The target is an HTH cro/C1-type domain-containing protein from Bacillota.

Target sequence: MYIGDIIKAFREEHQLSQETFAAKAGLTVSEINTLEQNFQDGSSTPVPVAIRQIKGIAQAMEQPMPVIMSQIPSNQQVVVNVVAESDQPHAK

Starting nanobody (VHH) sequence: QVQLVESGGGLVQAGGSLRLSCAASESILSFDYMGWFRQAPGPEREFVATIKIADDTPYYRNSVKGRFTISRDNAKNTVYLQMNNMKPEDTAVYYCAAFRIPSAGGSPFRFYWGQGTQVTVSS

Backbone model:
């Protein structure tokens, strides 16, 4: 399952809004919404997911990270950092 | 390269016990988690148990709580799964797994797997 499917299934089972889940995960609502779309806009490329995001998701689901990590397909890229688009933020 | 070698699998009657061992080729203190997954005939590999190496906290799949116990011996670089009161639904190939969380600026996530050991529970 893509990470977005995992999040959505948990939220629906526990009747959680994206906002409430994001707060539990220490993530923004925008991050959760992006992950739940599964694919980058206009493509078949899965949305990449950062280790930081997986750690927060695991915390929100009260599961150890390996459980979440083992469910992510090989074609969903797991990255060390996800840089927000405006966020080369203070290189200077 | 990290190698994980499972042992202790086999055939057991329902209600019986088995103990699986997983020996690592390096210190298990280098991992963040070690544990066990299993795969019955079919596409799914399911979580069974894991231990958080830093603090010895165990985690279990609900269907095995109270029956299975994960433990470790750091000196032997080995993780164990004691499986008691076994049921036919526990029949699967059991895989040892080790997990290392990448640090900031570090490597991508690495998940290491053993080759698996067959466990068969007959009624």
């Amino acid at each position: 399952m893509y990470i977005g499917d995992i999040i959505k299934a948990f939220r629906e089972e526990h009747q959680l809004s994206q906002e409430t889940f994001a707060a539990k995960a220490g993530l923004t609502v925008s991050e959760i919404n992006t992950l739940e779309q599964n694919f980058q806009d206009g493509s078949s490329t899965p949305v990449p997911v950062a280790i930081r995001q997986i750690k927060g998701i695991a915390q929100a689901m009260e599961q150890p990270m390996p459980v979440i990590m083992s469910q992510i397909p090989s074609n969903q890229q797991v990255v060390v950092n996800v840089v927000a688009e405006s966020d080369q933020p203070h290189a200077k | 390269q990290v190698q994980l070698v499972e042992s202790g699998g086999g055939l057991v009657q329902a209600g019986g016990s088995l103990r699986l061992s997983c020996a690592a080729s390096e210190s298990i203190l280098s991992f963040d988690y070690m544990g066990w997954f299993r795969q019955a005939p079919g596409p799914e590999r399911e979580f069974v148990a894991t231990i958080k190496i830093a603090d010895d906290t165990p985690y279990y799949r609900n269907s095995v709580k109270g029956r299975f116990t994960i433990s470790r011996d750091n000196a032997k670089n080995t993780v164990y799964l004691q499986m008691n009161n076994m049921k036919p639904e526990d029949t699967a190939v059991y895989y040892c797994a080790a997990f290392r969380i990448p640090s900031a600026g570090g490597s991508p996530f690495r998940f290491y797997w053993g080759q698996g050991t067959q466990v068969t529970v007959s009624s």

All structures and binding effects described here come from computation, and none has been measured.

## Step 1: CDR2 and CDR3

K52A+D56G+G105P+F111I (nanobody numbering is sequential) leaves predicted binding essentially unchanged. In CDR3, F111 rests against target P66 and S70, whereas the smaller I111 only grazes M69 and S70. The pose shifts, and binder Y59 gains a hydrogen bond to the target E62 backbone while binder I101 reaches target M69, possibly compensating. The other edited positions contribute little contact. The starting design remains the current lead.

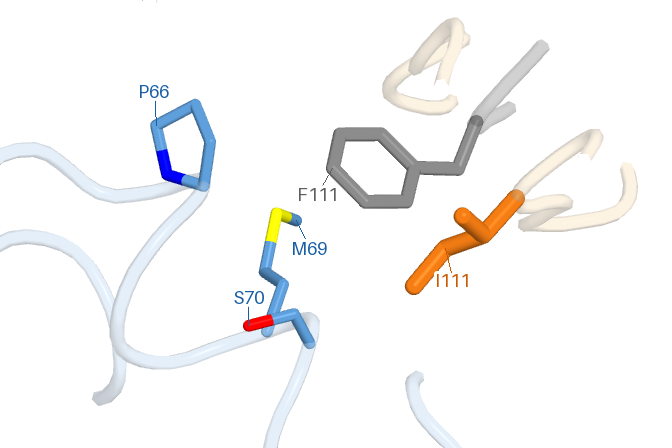
Binder edit F111I is shown with the old side chain in gray, the new one in orange, and target P66, M69 and S70 in blue. Throughout, dashed lines are the polar contacts of just the one model drawn; the text follows the consensus of the predictions, so the two can differ.

## Step 2: CDR1 and CDR3

With Y33L+I101P, predicted affinity decreases sharply. In the current lead, Y33 of CDR1 lies against target P64 and P66, and I101 of CDR3 against target I51. The variant cannot be placed reliably. Aromatic rings stack well on prolines, so losing the tyrosine may matter, as may constraining CDR3 with proline.

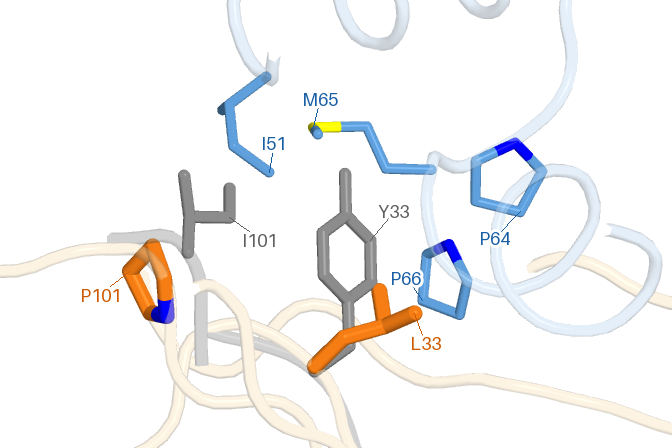
Y33L+I101P is overlaid on the earlier pose beside target I51, P64, M65 and P66.

## Step 3: All three CDRs

Y33G+T50S+F99Y+F109Y greatly reduces predicted binding, and no dependable pose emerges. The edits remove the Y33 ring, trim CDR2's T50 beside target P64, and add hydroxyls to two CDR3 phenylalanines that meet target M69. Any of these could weaken nonpolar packing.

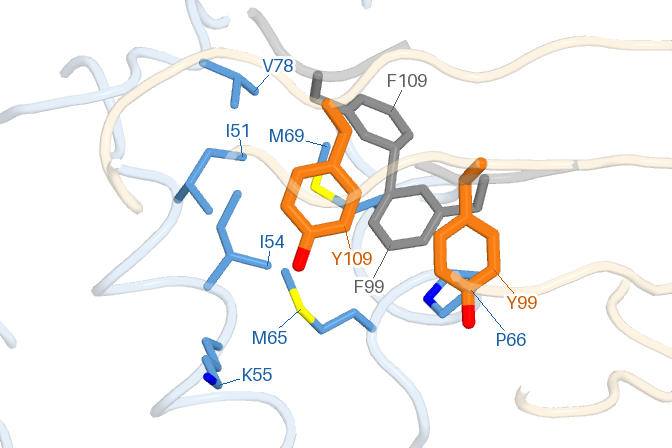
F99Y+F109Y is superimposed on the earlier pose near target I51, M65, P66, M69 and V78.

## Step 4: The CDR3 phenylalanines

Predicted affinity decreases steeply for F99K+F109Y+F111L. The original rings together cover target P66, M69 and S70, and the new contacts are uncertain. Placing a charged lysine against proline and methionine is a plausible liability.

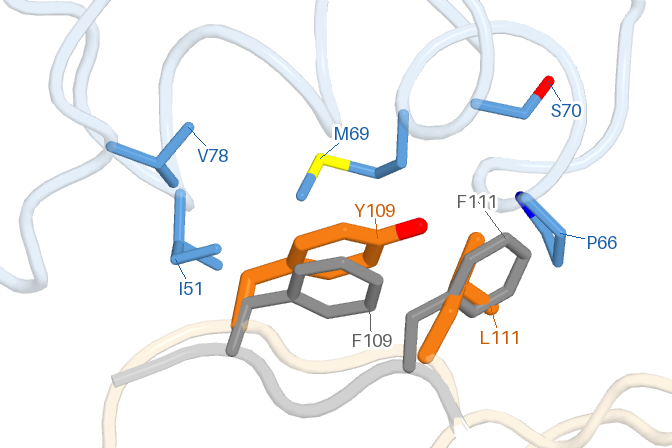
F109Y+F111L is laid onto the earlier pose with target I51, P66, M69, S70 and V78.

## Step 5: CDR1 and CDR3

Y33R+P102I+S107R+F109W strongly reduces predicted binding. Binder Y33, P102 and F109 originally meet nonpolar target residues: P64 and P66, I51, and M69, respectively. Added charge or bulk may suit this surface poorly, but without a trustworthy pose the cause stays open.

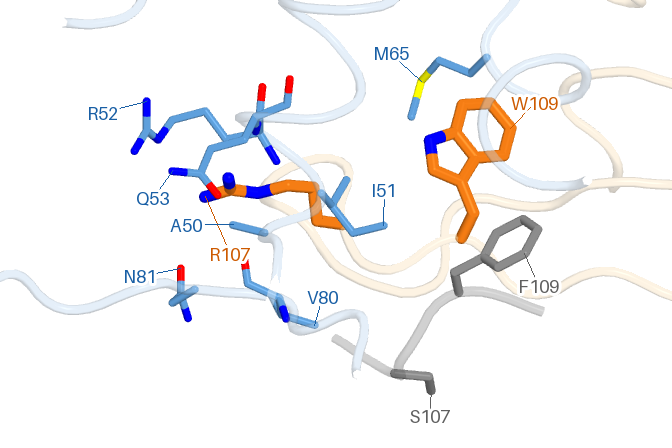
S107R+F109W is overlaid on the earlier pose near target I51, R52, M65 and V80.

## Step 6: CDR1 and CDR3

For Y33F+F99G+S103A, predicted binding is much reduced, and the placement is unreliable. Binder position 33 keeps its ring, and S103 has only a glancing contact with target V80 to lose. The likeliest cost is therefore F99G, which deletes a side chain covering target P66 and M69.

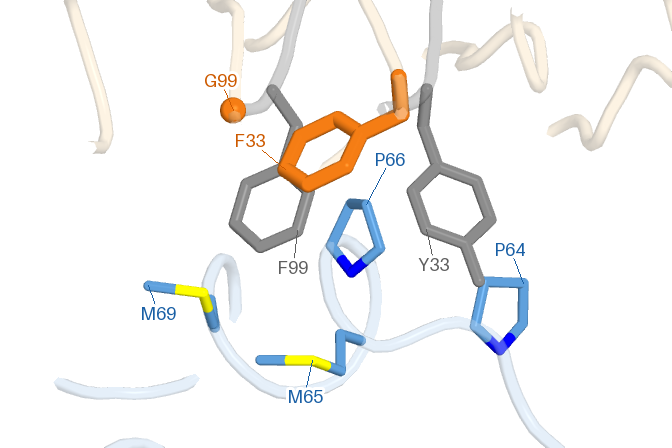
Y33F+F99G appears with target P64, M65, P66 and M69.

## Step 7: CDR3

P102F+S107Y+F111I has little effect on predicted affinity. In a shifted pose, binder F102 keeps the proline's contact with target I51 and adds M65, while binder Y107 brushes target V80. Binder I101 and F109 gain target M69 and I51, respectively, but I111 loses steady contact. Gains and losses appear to cancel, and the edits are not kept.

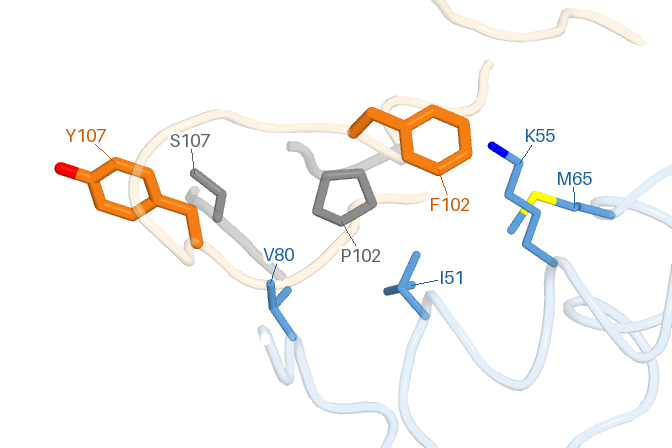
P102F+S107Y is drawn with target I51, K55, M65 and V80.

## Step 8: CDR3

With F99H+P102T, predicted affinity decreases greatly. Both edits put more polar side chains at nonpolar contacts, binder 99 facing target P66 and M69, and binder 102 facing target I51. That mismatch may explain the loss, although the variant's contacts are unresolved.

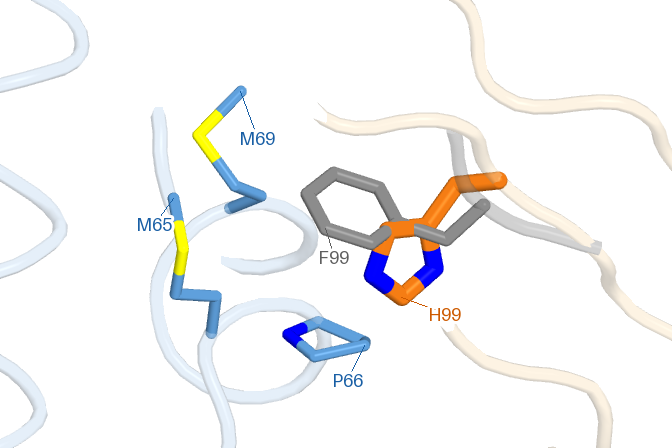
F99H is superimposed on the earlier pose beside target M65, P66 and M69.

## Step 9: CDR3

F99W+G106Y reduces predicted binding and leaves the pose uncertain. Tryptophan may be too large for the space binder F99 occupies against target P66 and M69. Binder G106 has no stable contact, but replacing it could restrict the loop. The starting design is still the current lead.

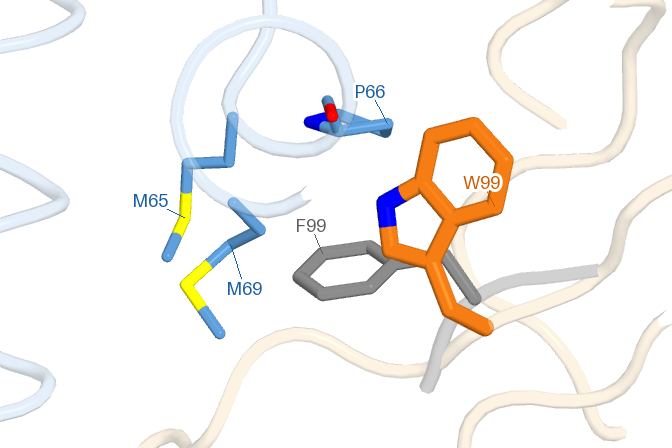
F99W is laid onto the earlier pose with target M65, P66 and M69.

## Step 10: CDR3

With F99L+S107N+F111L, predicted affinity increases. Both leucines retain the phenylalanines' contacts, with L99 adding target M65 and L111 adding target M69; position 107 stays unengaged. Binder F37 and W113, in the framework, also gain target P66 and S70, respectively. Leucine, smaller but still hydrophobic, may let this target helix sit closer. The variant becomes the current lead.

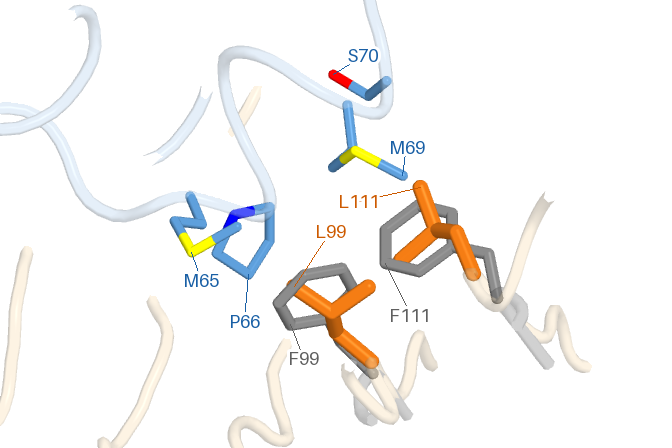
F99L+F111L is shown against target M65, P66, M69 and S70.

## Step 11: CDR1 and CDR2

M34I+Y59W improves predicted binding. In CDR2, Y59 meets only target P64, whereas the broader W59 ring spans target loop residues E62, Q63 and P64. This probably outweighs the loss of binder W113's contact with target S70. Binder position 34 has no steady contact before or after, though it could act indirectly. Both edits are carried forward.

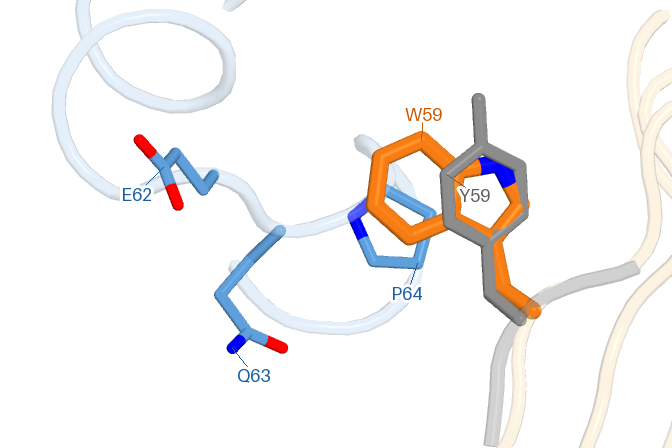
Y59W appears beside target E62, Q63 and P64.

## Step 12: CDR3

Predicted affinity increases with A104S+G106D+P108G+F109G. Binder F109 gives up its packing against target I51, M65, M69 and V78. In exchange, the previously unengaged positions 106 and 108 form main-chain hydrogen bonds with target V80 and V78, respectively, and binder R110 bonds to the backbone of target I72 and P73. Binder P102 moves from target I51 to V80, which S104 also skims, and binder Y33 loses target P64.

Replacing proline frees a backbone NH, and the glycines may let CDR3 align with the target loop, although no single edit can be credited. This variant is now the current lead.

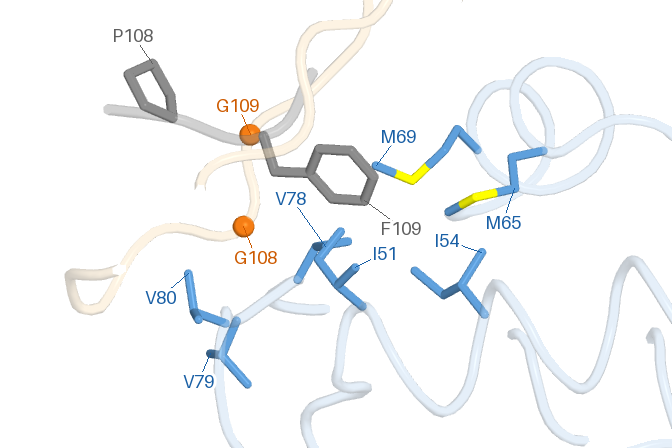
P108G+F109G is drawn with target residues including I51, M65, M69, V78 and V80.

## Step 13: CDR2 and CDR3

T50A+A54S+P102M sharply reduces predicted binding, with no reliable pose. In the current lead, T50 touches target P64, P102 touches target V80, and A54 has no steady partner. Alanine may be too short at 50, or methionine may alter the loop's shape at 102.

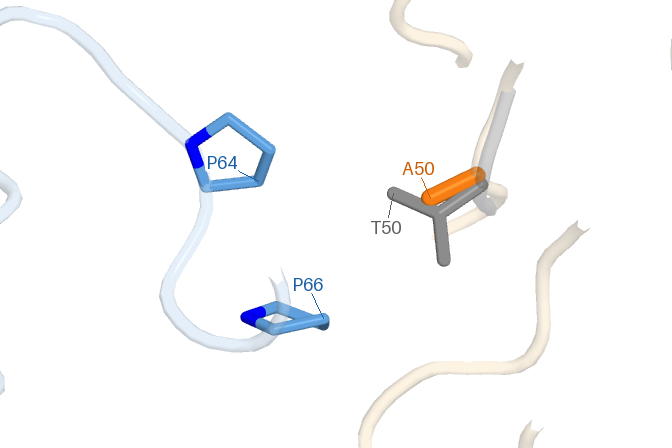
T50A is overlaid on the earlier pose beside target P64 and P66.

## Step 14: CDR2 and CDR3

For P58T+S103L+R110A, predicted affinity decreases. Binder R110 lies along target V78 and hydrogen-bonds to the backbone of I72, P73 and Q76; alanine merely grazes target M69. Losing arginine's reach and donor groups is the likely cost, since positions 58 and 103 have little contact to lose. Binder W59 also loses target Q63, while Y33 regains target P64.

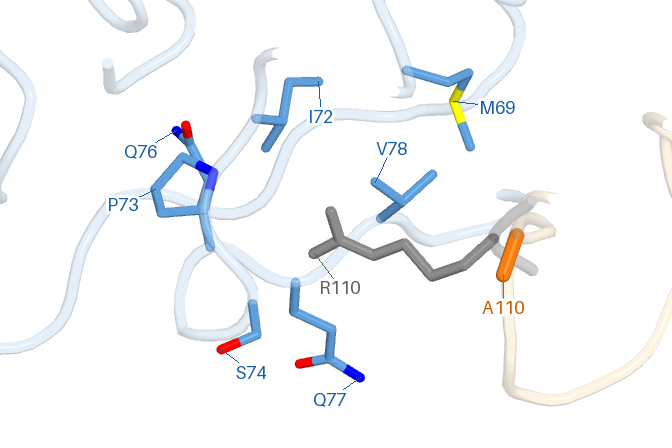
R110A is shown near target M69, I72, P73, Q76 and V78.

## Step 15: CDR3

I101L+G108Y+G109F+L111F greatly reduces predicted binding. The restored phenylalanines both pack against target M69, but the pose shifts. Binder 101 loses target I51, binder 108 loses its bond to target V78, and R110 loses its bonds to the target backbone. The added nonpolar contact apparently cannot replace this network.

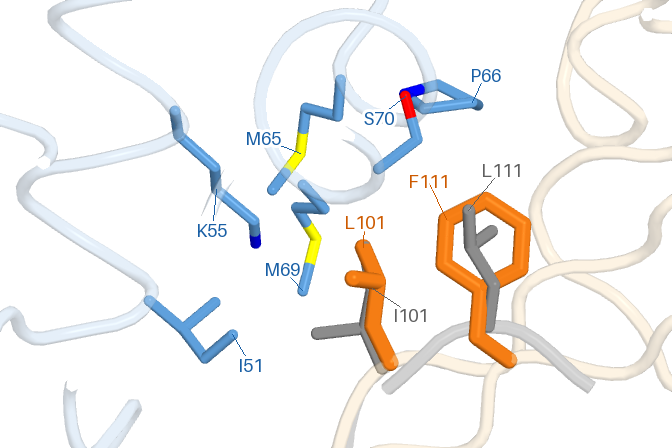
I101L+L111F appears with target I51, K55, M65, P66, M69 and S70.

## Step 16: CDR2 and CDR3

With T50D+S103Y+L111I, predicted affinity decreases steeply, and the variant has no credible placement. Binder L111 covers target P66 and S70, but isoleucine there is tolerated in steps 1 and 7, albeit in other backgrounds. Suspicion thus falls more on aspartate's charge beside target P64, or tyrosine's bulk near target V80.

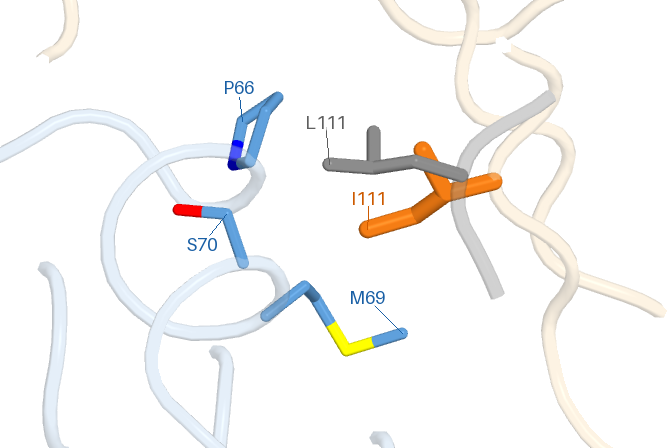
L111I is drawn beside target P66, M69 and S70.

## Step 17: CDR3

Predicted binding is strongly reduced by P102E+G105N+D106E+G108Y. In the shifted pose, binder E106 bonds to the backbone of target R52 instead of V80, and positions 102 and 105 also leave V80. Binder 108 loses its bond to target V78, and R110 its bonds to target I72 and P73. As in step 15, G108Y accompanies the disruption, suggesting that glycine matters here.

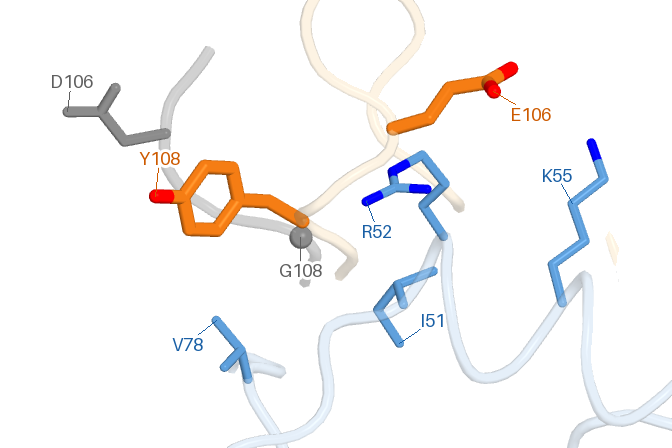
D106E+G108Y is shown with the old binder laid onto the new pose, near target I51, R52, K55 and V78.

## Step 18: CDR2 and CDR3

T50A+P102M causes a large decrease in predicted affinity, and the pose is again unresolved. The loss in step 13 therefore does not require A54S. Whether binder T50's contact with target P64 or binder P102's with target V80 matters more remains unknown.

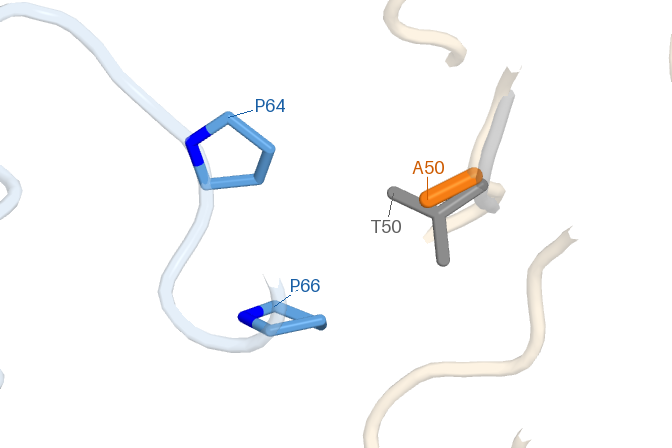
T50A is superimposed on the earlier pose with target P64 and P66.

## Final design

The best design is that of step 12, carrying M34I+Y59W+F99L+A104S+G106D+S107N+P108G+F109G+F111L. Its predicted binding is greatly improved over the start, and its interface is modelled with confidence.

Final sequence: QVQLVESGGGLVQAGGSLRLSCAASESILSFDYIGWFRQAPGPEREFVATIKIADDTPWYRNSVKGRFTISRDNAKNTVYLQMNNMKPEDTAVYYCAALRIPSSGDNGGRLYWGQGTQVTVSS

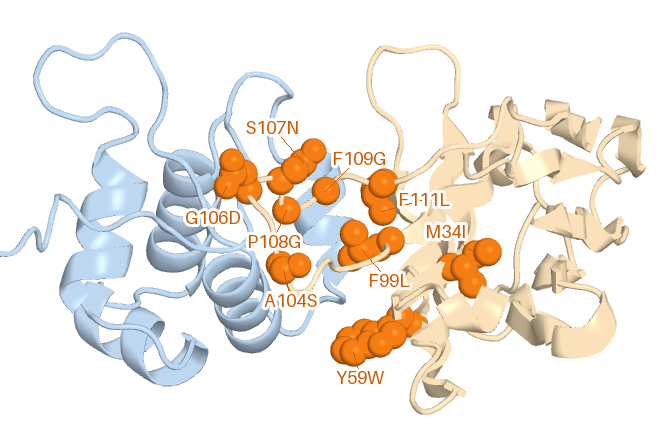
The final complex shows the target in pale blue and the binder in pale orange, with side chains that differ from the start as orange spheres.

## What the target favors

The predictions favor nonpolar cover for the target surface from E62 to S70. Binder Y33, F37, F47 and W59 supply aromatic faces, T50 sits against target P64, and leucines at 99 and 111 fit the helix around target P66. Binder I101 extends this patch to target I51.

They also favor a CDR3 that follows the target loop from I72 to V80. Binder D106 and G108 pair through their main chains, with flexible G109 alongside, while R110 donates hydrogen bonds and P102 rests on target V80.

The predictions disfavor variants that remove the ring at binder position 33, replace T50, put glycine, tryptophan or a polar residue at 99, place tyrosine at 108, or shorten R110. Each of these edits is tested only alongside others, so its individual cost is inferred.